Designing a minibinder against the copper chaperone CopZ

We start with a helical minibinder of 93 residues, set against the strands and neighbouring loops of the copper chaperone CopZ from Niabella. Every structure here, and every gain, loss or tie, is computed rather than measured.

Target sequence: MKLIEVFKTNVLDKAAARELAKSLRRLFPGSKISFDLDDCDRILRIESPAPIDVRQVTFSLKTEGYRADVLH

Starting design: DEIVESFRKLLDDFFEKGADPKEFRKGVFKLMKEAKEVAEKKGTKSAGRFLVKAFMNRAHDVDLNKYSEEERKVIYDLAKEFDEYEKKIKKIQ

A model of the two together, with the target as the first chain:
Amino acid sequence: MKLIEVFKTNVLDKAAARELAKSLRRLFPGSKISFDLDDCDRILRIESPAPIDVRQVTFSLKTEGYRADVLH
Amino acid sequence: DEIVESFRKLLDDFFEKGADPKEFRKGVFKLMKEAKEVAEKKGTKSAGRFLVKAFMNRAHDVDLNKYSEEERKVIYDLAKEFDEYEKKIKKIQ
């Protein structure tokens, strides 16, 4: 089985999503990270072999001017 | 919202309270269908995304040795179904 976290975001463009994904991969090595910008909620999905610190994800987006709200 | 709450209860009933594996499977497919319909009608994929993450995380965290062979089979079968389901949800425009 695998661990997944999903966030609603306000990320609007692919370039921003790519740069955020690079930063998140450094924070969570070995994880799969994707944005679904076609979704009205601009979904961020993180799949990881280890538990994901939701607050660290939220903070990482906030420092770049974006919001991330976890699906509980 | 109702889909999410119903799924949390369905997971707890099965994983924590030993609800019938056949009824669990039926309930999961019902909610999968409902969440997919929401994504198709409203464009909001969050309910379907929640179903995938909630099942996968719960299945990851339990000790499978505490479950019967029938229960384990349903867990493994549904993990495969959720992998396919996630692909379908992602493709909805």

Helix 3 of the binder supplies most of the interface, running from the target's acidic stretch around D36 and D39, across V6 and I4, to M1. Helix 4 reaches target M1 and R45, helix 1 meets target H72, and the loop before helix 3 touches target C40. Every mutation is made in the binder, on the best design so far, which we call the incumbent.

Binder E86, on helix 4, lies against target R45 and forms a salt bridge with it. Would E86→D be expected to raise or lower binding? Prediction: lower it, most likely. No reliable pose emerges, so we can only guess that the shorter acid meets the arginine less well.

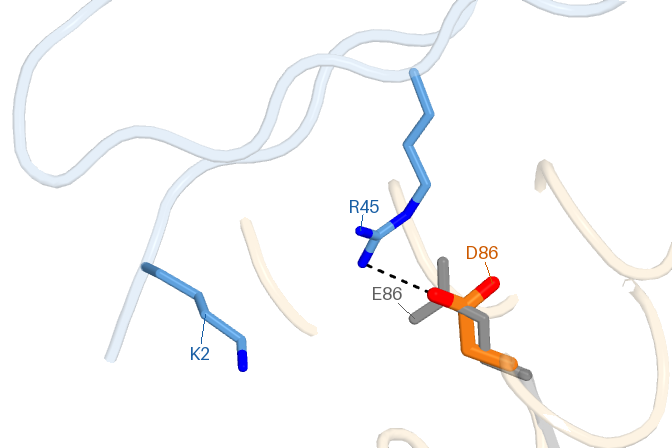
E86→D beside target K2 and R45, with the old side chain gray, the new one orange and target residues blue. In every panel, a dashed line is a polar contact in that particular model; the discussion ignores those that don't recur across predictions.

Binder H60, on helix 3, rests against target M1, K2 and L3. Should H60→M be considered a downgrade? Prediction: yes, a large one. The variant cannot be placed with confidence. Perhaps a flexible methionine cannot replace a compact, polar ring here.

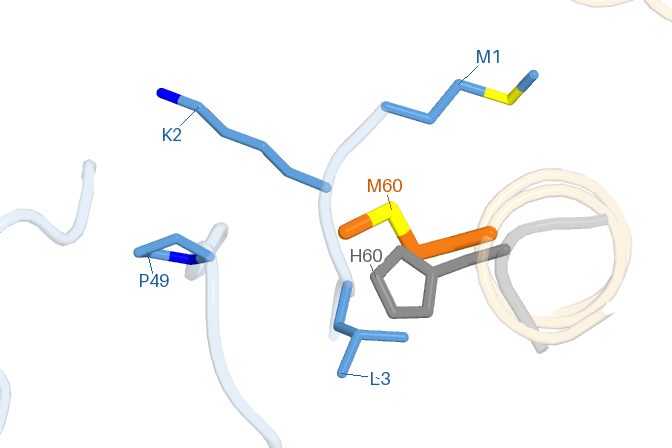
H60→M with target M1, K2, L3 and P49.

Binder T44, in the loop, touches target C40. Suppose T44→S were present: would the binder be poorer? Prediction: no, far better, and this design becomes the incumbent. Binder S44 and S46 hydrogen bond to target D41, binder K45 settles against target D36, and binder G43 makes a backbone-to-backbone hydrogen bond with target C40. Removing a methyl group may let the two loops fit more closely.

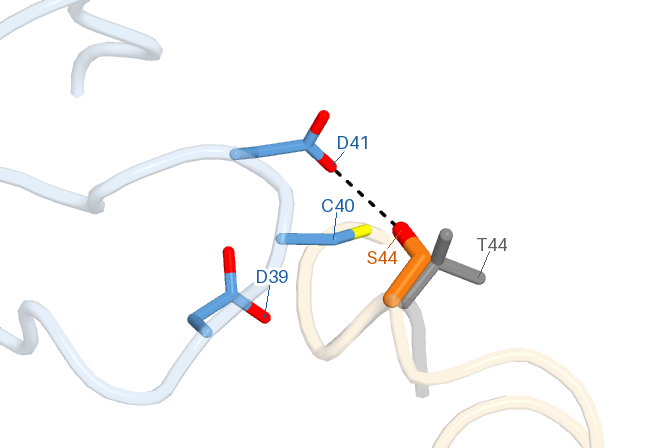
T44→S with target D39, C40 and D41.

Binder K90, on helix 4, only grazes target D36. A quick check on K90→L: gain, loss or wash? Prediction: a large loss. Leucine is just as peripheral, though binder K45 stops resting against D36. The lysine's positive charge may have suited this acidic region even at a distance.

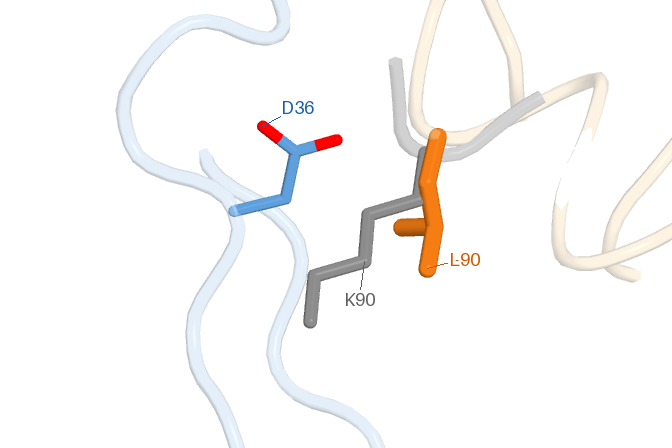
K90→L near target D36.

Binder R49, on helix 3, covers target V6 and I43 and pairs with D36, while sitting near the target's like-charged R45. What affinity change is expected for R49→K? Prediction: a large decrease. Lysine keeps the nonpolar contacts but loses the salt bridge, and binder S46 lets go of target D41. Whether those losses cause the drop is unclear.

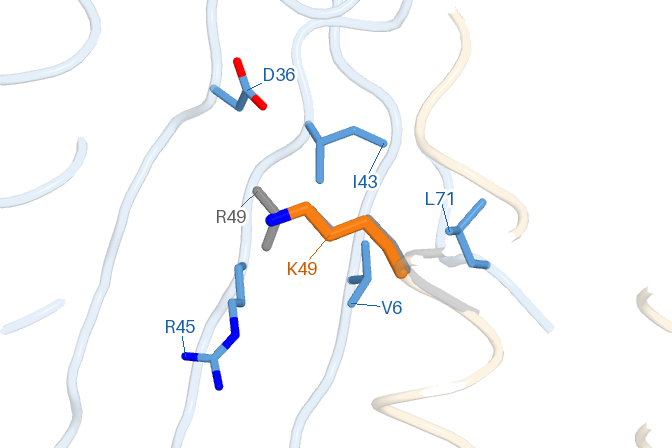
R49→K among target V6, D36, I43, R45 and L71.

Take the same arginine, with its nonpolar contacts and mixed charged neighbours. Would R49→M hurt the binder's grip? Prediction: no, binding should hold about steady, and the incumbent keeps R49. Methionine lies against target V6 and R45. It too loses the salt bridge and the S46 hydrogen bond, so neither is indispensable. Unlike lysine, it removes the repulsion with R45, which may compensate.

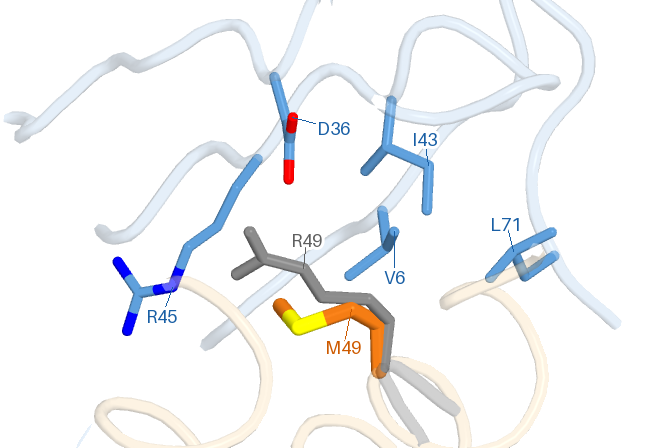
R49→M among target V6, D36, I43, R45 and L71.

Binder M56, on helix 3, contacts target I4. Relative to the incumbent, would M56→F raise or lower binding? Prediction: raise it, most likely, and the mutation is carried forward with T44→S. Phenylalanine reaches target M1 and K2 as well as I4. Binder K53 also gains a contact with target L71, while H60 gives up target K2. The broad ring probably covers this largely nonpolar patch more fully.

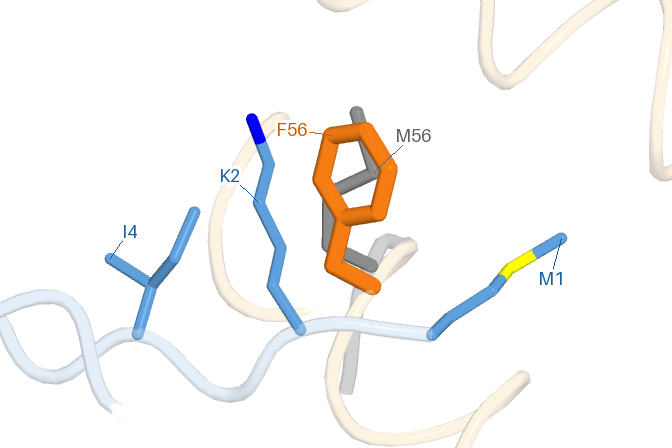
M56→F with target M1, K2 and I4.

Binder K53, in the middle of helix 3, lies across target I4, V6 and L71, forms a salt bridge with E5 and hydrogen bonds to the L71 backbone. Should we count K53→F as a downgrade? Prediction: yes, a severe one. The ring keeps the nonpolar contacts and adds target H72, but makes neither polar link, and binder S44 and K45 lose their bonds to target D41 and D36. The site seems to need lysine's charged tip as well as its hydrocarbon stem.

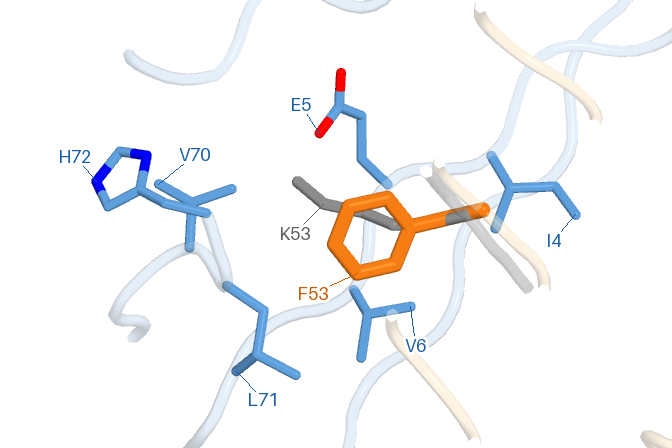
K53→F with target I4, E5, V6, L71 and H72.

Binder R8, on helix 1, hydrogen bonds to the backbone of target H72. With R8→Q, would we have a poorer binder? Prediction: yes, much poorer. There is no dependable pose to inspect. Glutamine may lack the reach or the charge to hold the end of the target chain.

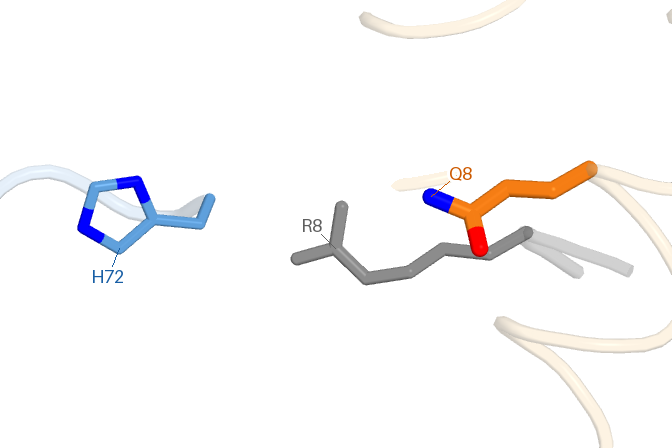
R8→Q near target H72.

In the present incumbent, binder E86 still leans on target R45 and pairs with its charge. Is E86→D on this background a gain, a loss or a wash? Prediction: a large loss. Aspartate retains the salt bridge but no longer lies along the arginine, which suggests that glutamate's extra carbon matters in addition to its charge.

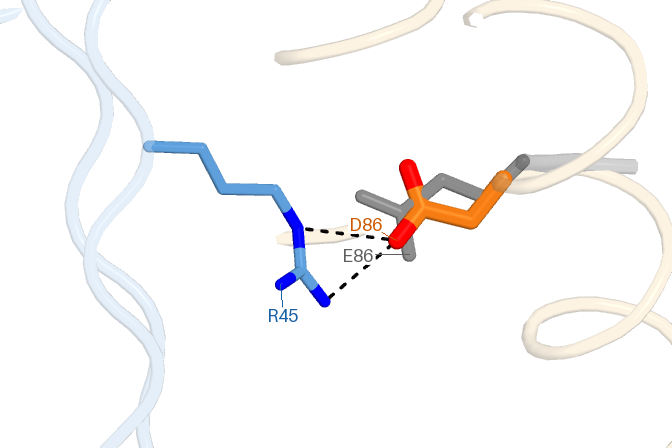
E86→D beside target R45.

Binder F56 spans target M1, K2 and I4. What change in affinity should we expect from F56→E? Prediction: a decrease. Glutamate still touches K2 and I4, and hydrogen bonds to the K2 backbone, but it leaves M1. The new bond apparently does not repay putting a charge where the ring covered nonpolar surface.

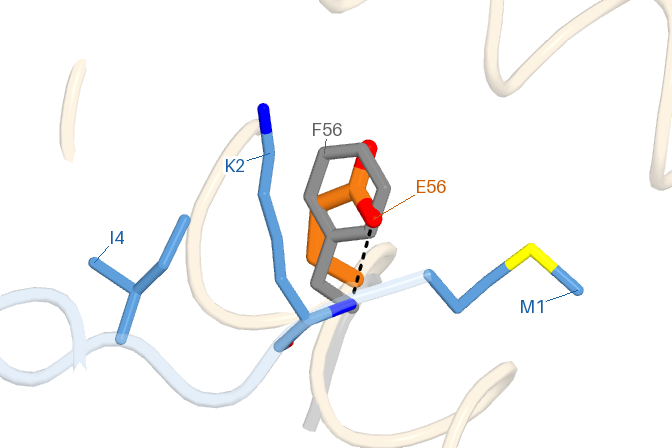
F56→E with target M1, K2 and I4.

Now put the opposite charge in place of that ring over M1, K2 and I4. Would F56→R weaken the grip? Prediction: yes, greatly. The pose is too uncertain to read. Arginine may suit the nonpolar patch poorly and also be repelled by target K2 and R45.

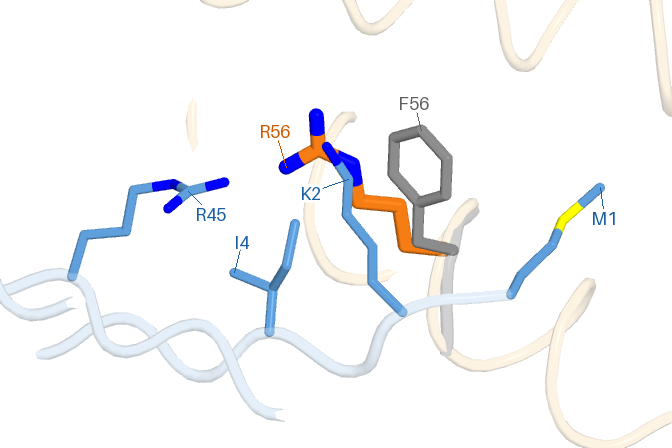
F56→R laid onto the earlier design's pose, with target M1, K2, I4 and R45.

Binder G43, in the loop, bonds through its backbone to the backbone of target C40. Would G43→F be expected to raise or lower binding? Prediction: raise it, most likely, so the incumbent now carries G43→F/T44→S/M56→F. The backbone bond survives, and the ring makes no target contact of its own. Binder K45 moves its salt bridge from target D36 to D38, and binder S44 and S46 lose their bonds to target D41. The benefit may be indirect, with a less flexible residue reshaping the loop.

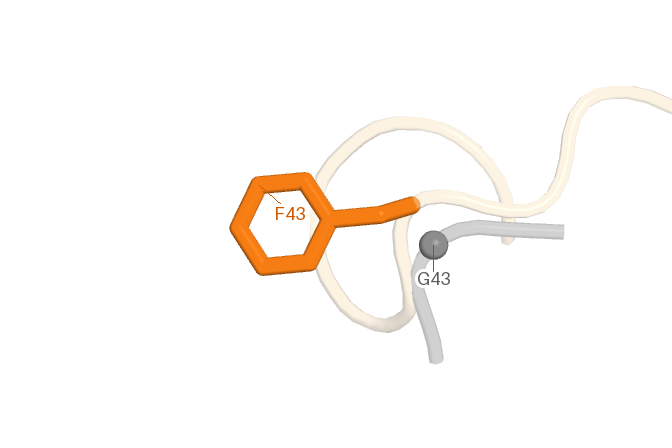
G43→F, with no target residue close enough to be drawn.

Binder E86 remains stretched along target R45, salt bridge intact. Is E86→T a downgrade from the incumbent? Prediction: yes, a large one. Threonine hardly reaches R45, and binder R8 and F43 lose their hydrogen bonds to the target, although new salt bridges form to target D39. As with aspartate, a short side chain seems inadequate, and here the charge is gone too.

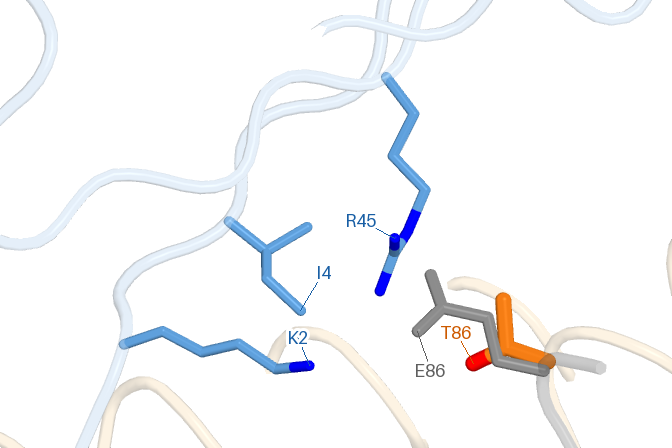
E86→T with target K2, I4 and R45.

Binder S44 now only brushes target D39, C40 and D41. Suppose S44→T restored the original residue: would the binder be poorer? Prediction: yes, far poorer. Binder T44 and S46 hydrogen bond to D41, but F43 loses its backbone bond to C40 and K45 returns from target D38 to D36. Both comparisons of serine with threonine suggest that the loop's backbone fit counts for more than bonds to D41.

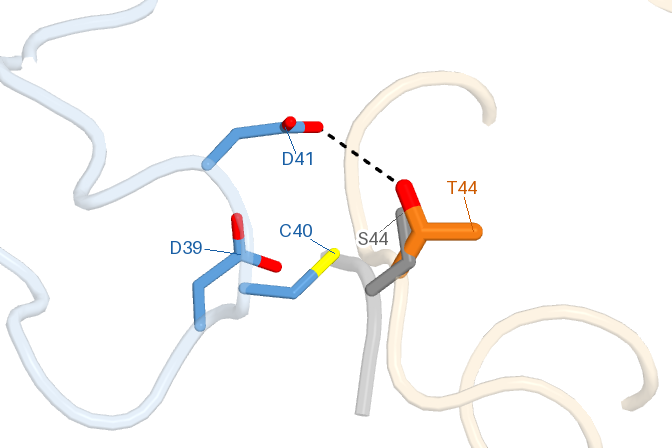
S44→T with target D39, C40 and D41.

Binder V52, on helix 3, makes only glancing contact with target I4. Gain, loss or wash for V52→I? Prediction: a loss. Isoleucine engages I4 no better, and binder K53 no longer lies against target E5. The added bulk may disturb its neighbours, though the contacts offer little evidence.

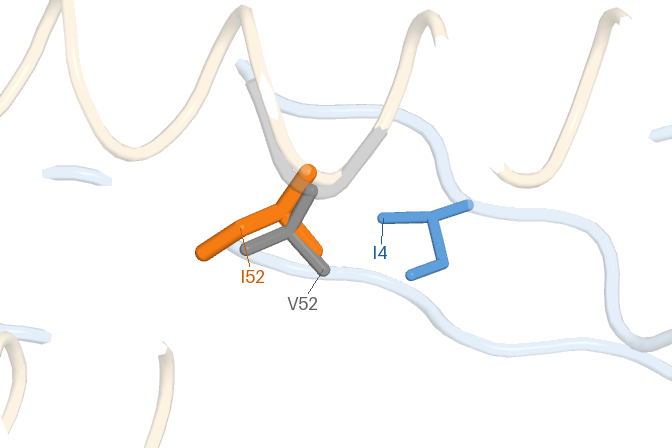
V52→I near target I4.

Binder H60 now rests on target L3 alone. What is the expected affinity change for H60→F? Prediction: a large decrease. No trustworthy pose is obtained. Since methionine also fares badly, histidine's polarity or particular shape may be what these hydrophobic replacements lack.

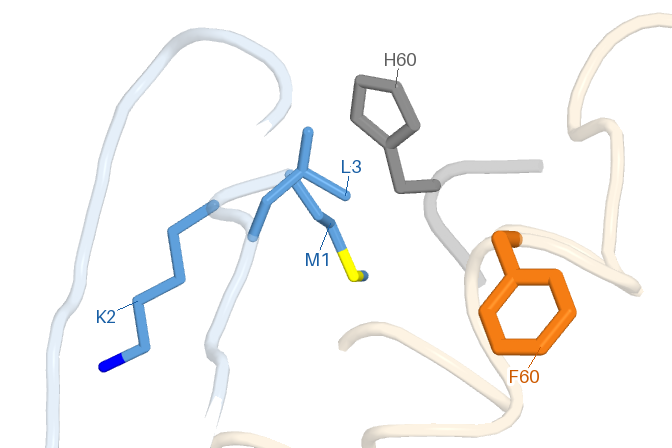
H60→F laid onto the earlier design's pose, with target M1, K2 and L3.

Binder F50, on helix 3, sits against target H72. Would F50→G hurt the binder's hold? Prediction: yes, it would weaken binding sharply. Glycine has no lasting contact with the target, and binder K45 loses its salt bridge to target D38. Removing the ring probably leaves H72 less supported, and glycine may also loosen the helix.

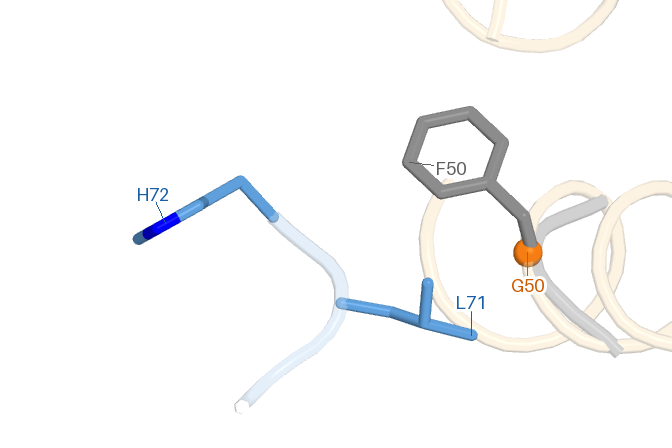
F50→G with target L71 and H72.

Binder I92, in the C-terminal tail, just skims target D38. Would I92→V raise or lower binding relative to the incumbent? Prediction: lower it, most likely by a lot. Valine makes no consistent target contact, and binder K45 loses its hold on target D36 and D38. The tail may help position K45, but the direct contacts do not explain so large an effect.

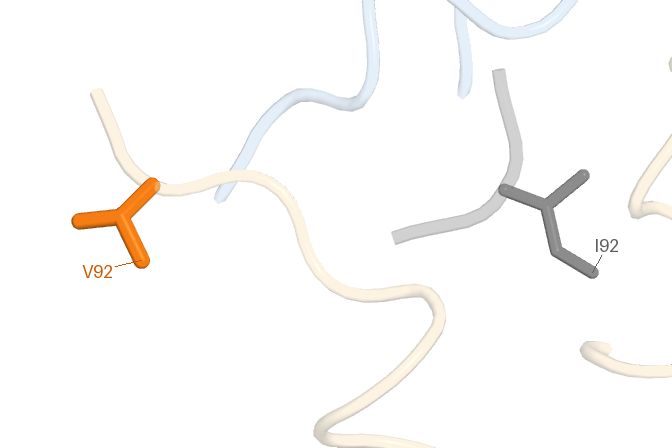
I92→V, with the old binder laid onto the new pose and no target residue close enough to be drawn.

The best design overall is G43→F/T44→S/M56→F. It is predicted to bind far better than the starting design, and its interface is modelled with confidence.

Final design: DEIVESFRKLLDDFFEKGADPKEFRKGVFKLMKEAKEVAEKKFSKSAGRFLVKAFFNRAHDVDLNKYSEEERKVIYDLAKEFDEYEKKIKKIQ

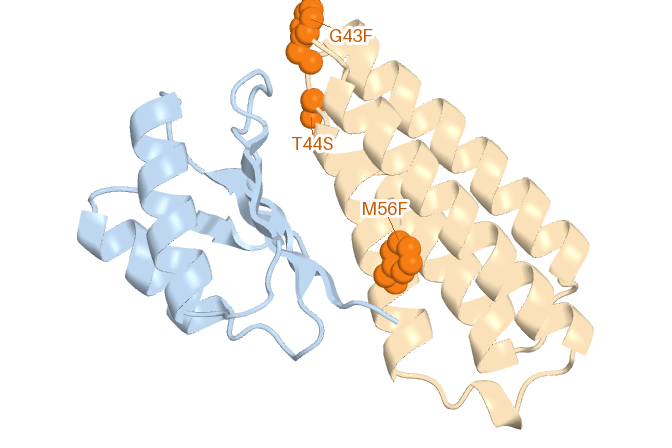
The whole final complex, with the target pale blue, the binder pale orange and the side chains of G43→F/T44→S/M56→F as orange spheres.

What does this target want from a binder? Along helix 3, the predictions favor phenylalanine at 56 over target M1, K2 and I4, phenylalanine at 50 against target H72, and histidine at 60 beside target L3. At 53 they favor lysine, whose stem covers target I4 and V6 while its tip reaches E5. Position 49 accepts arginine or methionine over target V6, but not lysine. On the flanks they favor long, charged side chains: arginine at 8 for the target's H72 backbone and glutamate at 86 for its R45. In the loop they favor phenylalanine at 43 and serine at 44, with a backbone hydrogen bond to target C40.

The predictions argue against a charge at 56, the hydrophobic replacements tried at 53 and 60, a shorter residue at 8 or 86, glycine at 50 and threonine at 44. They also favor keeping binder V52, K90 and I92, where mutations are costly even though these residues scarcely meet the target.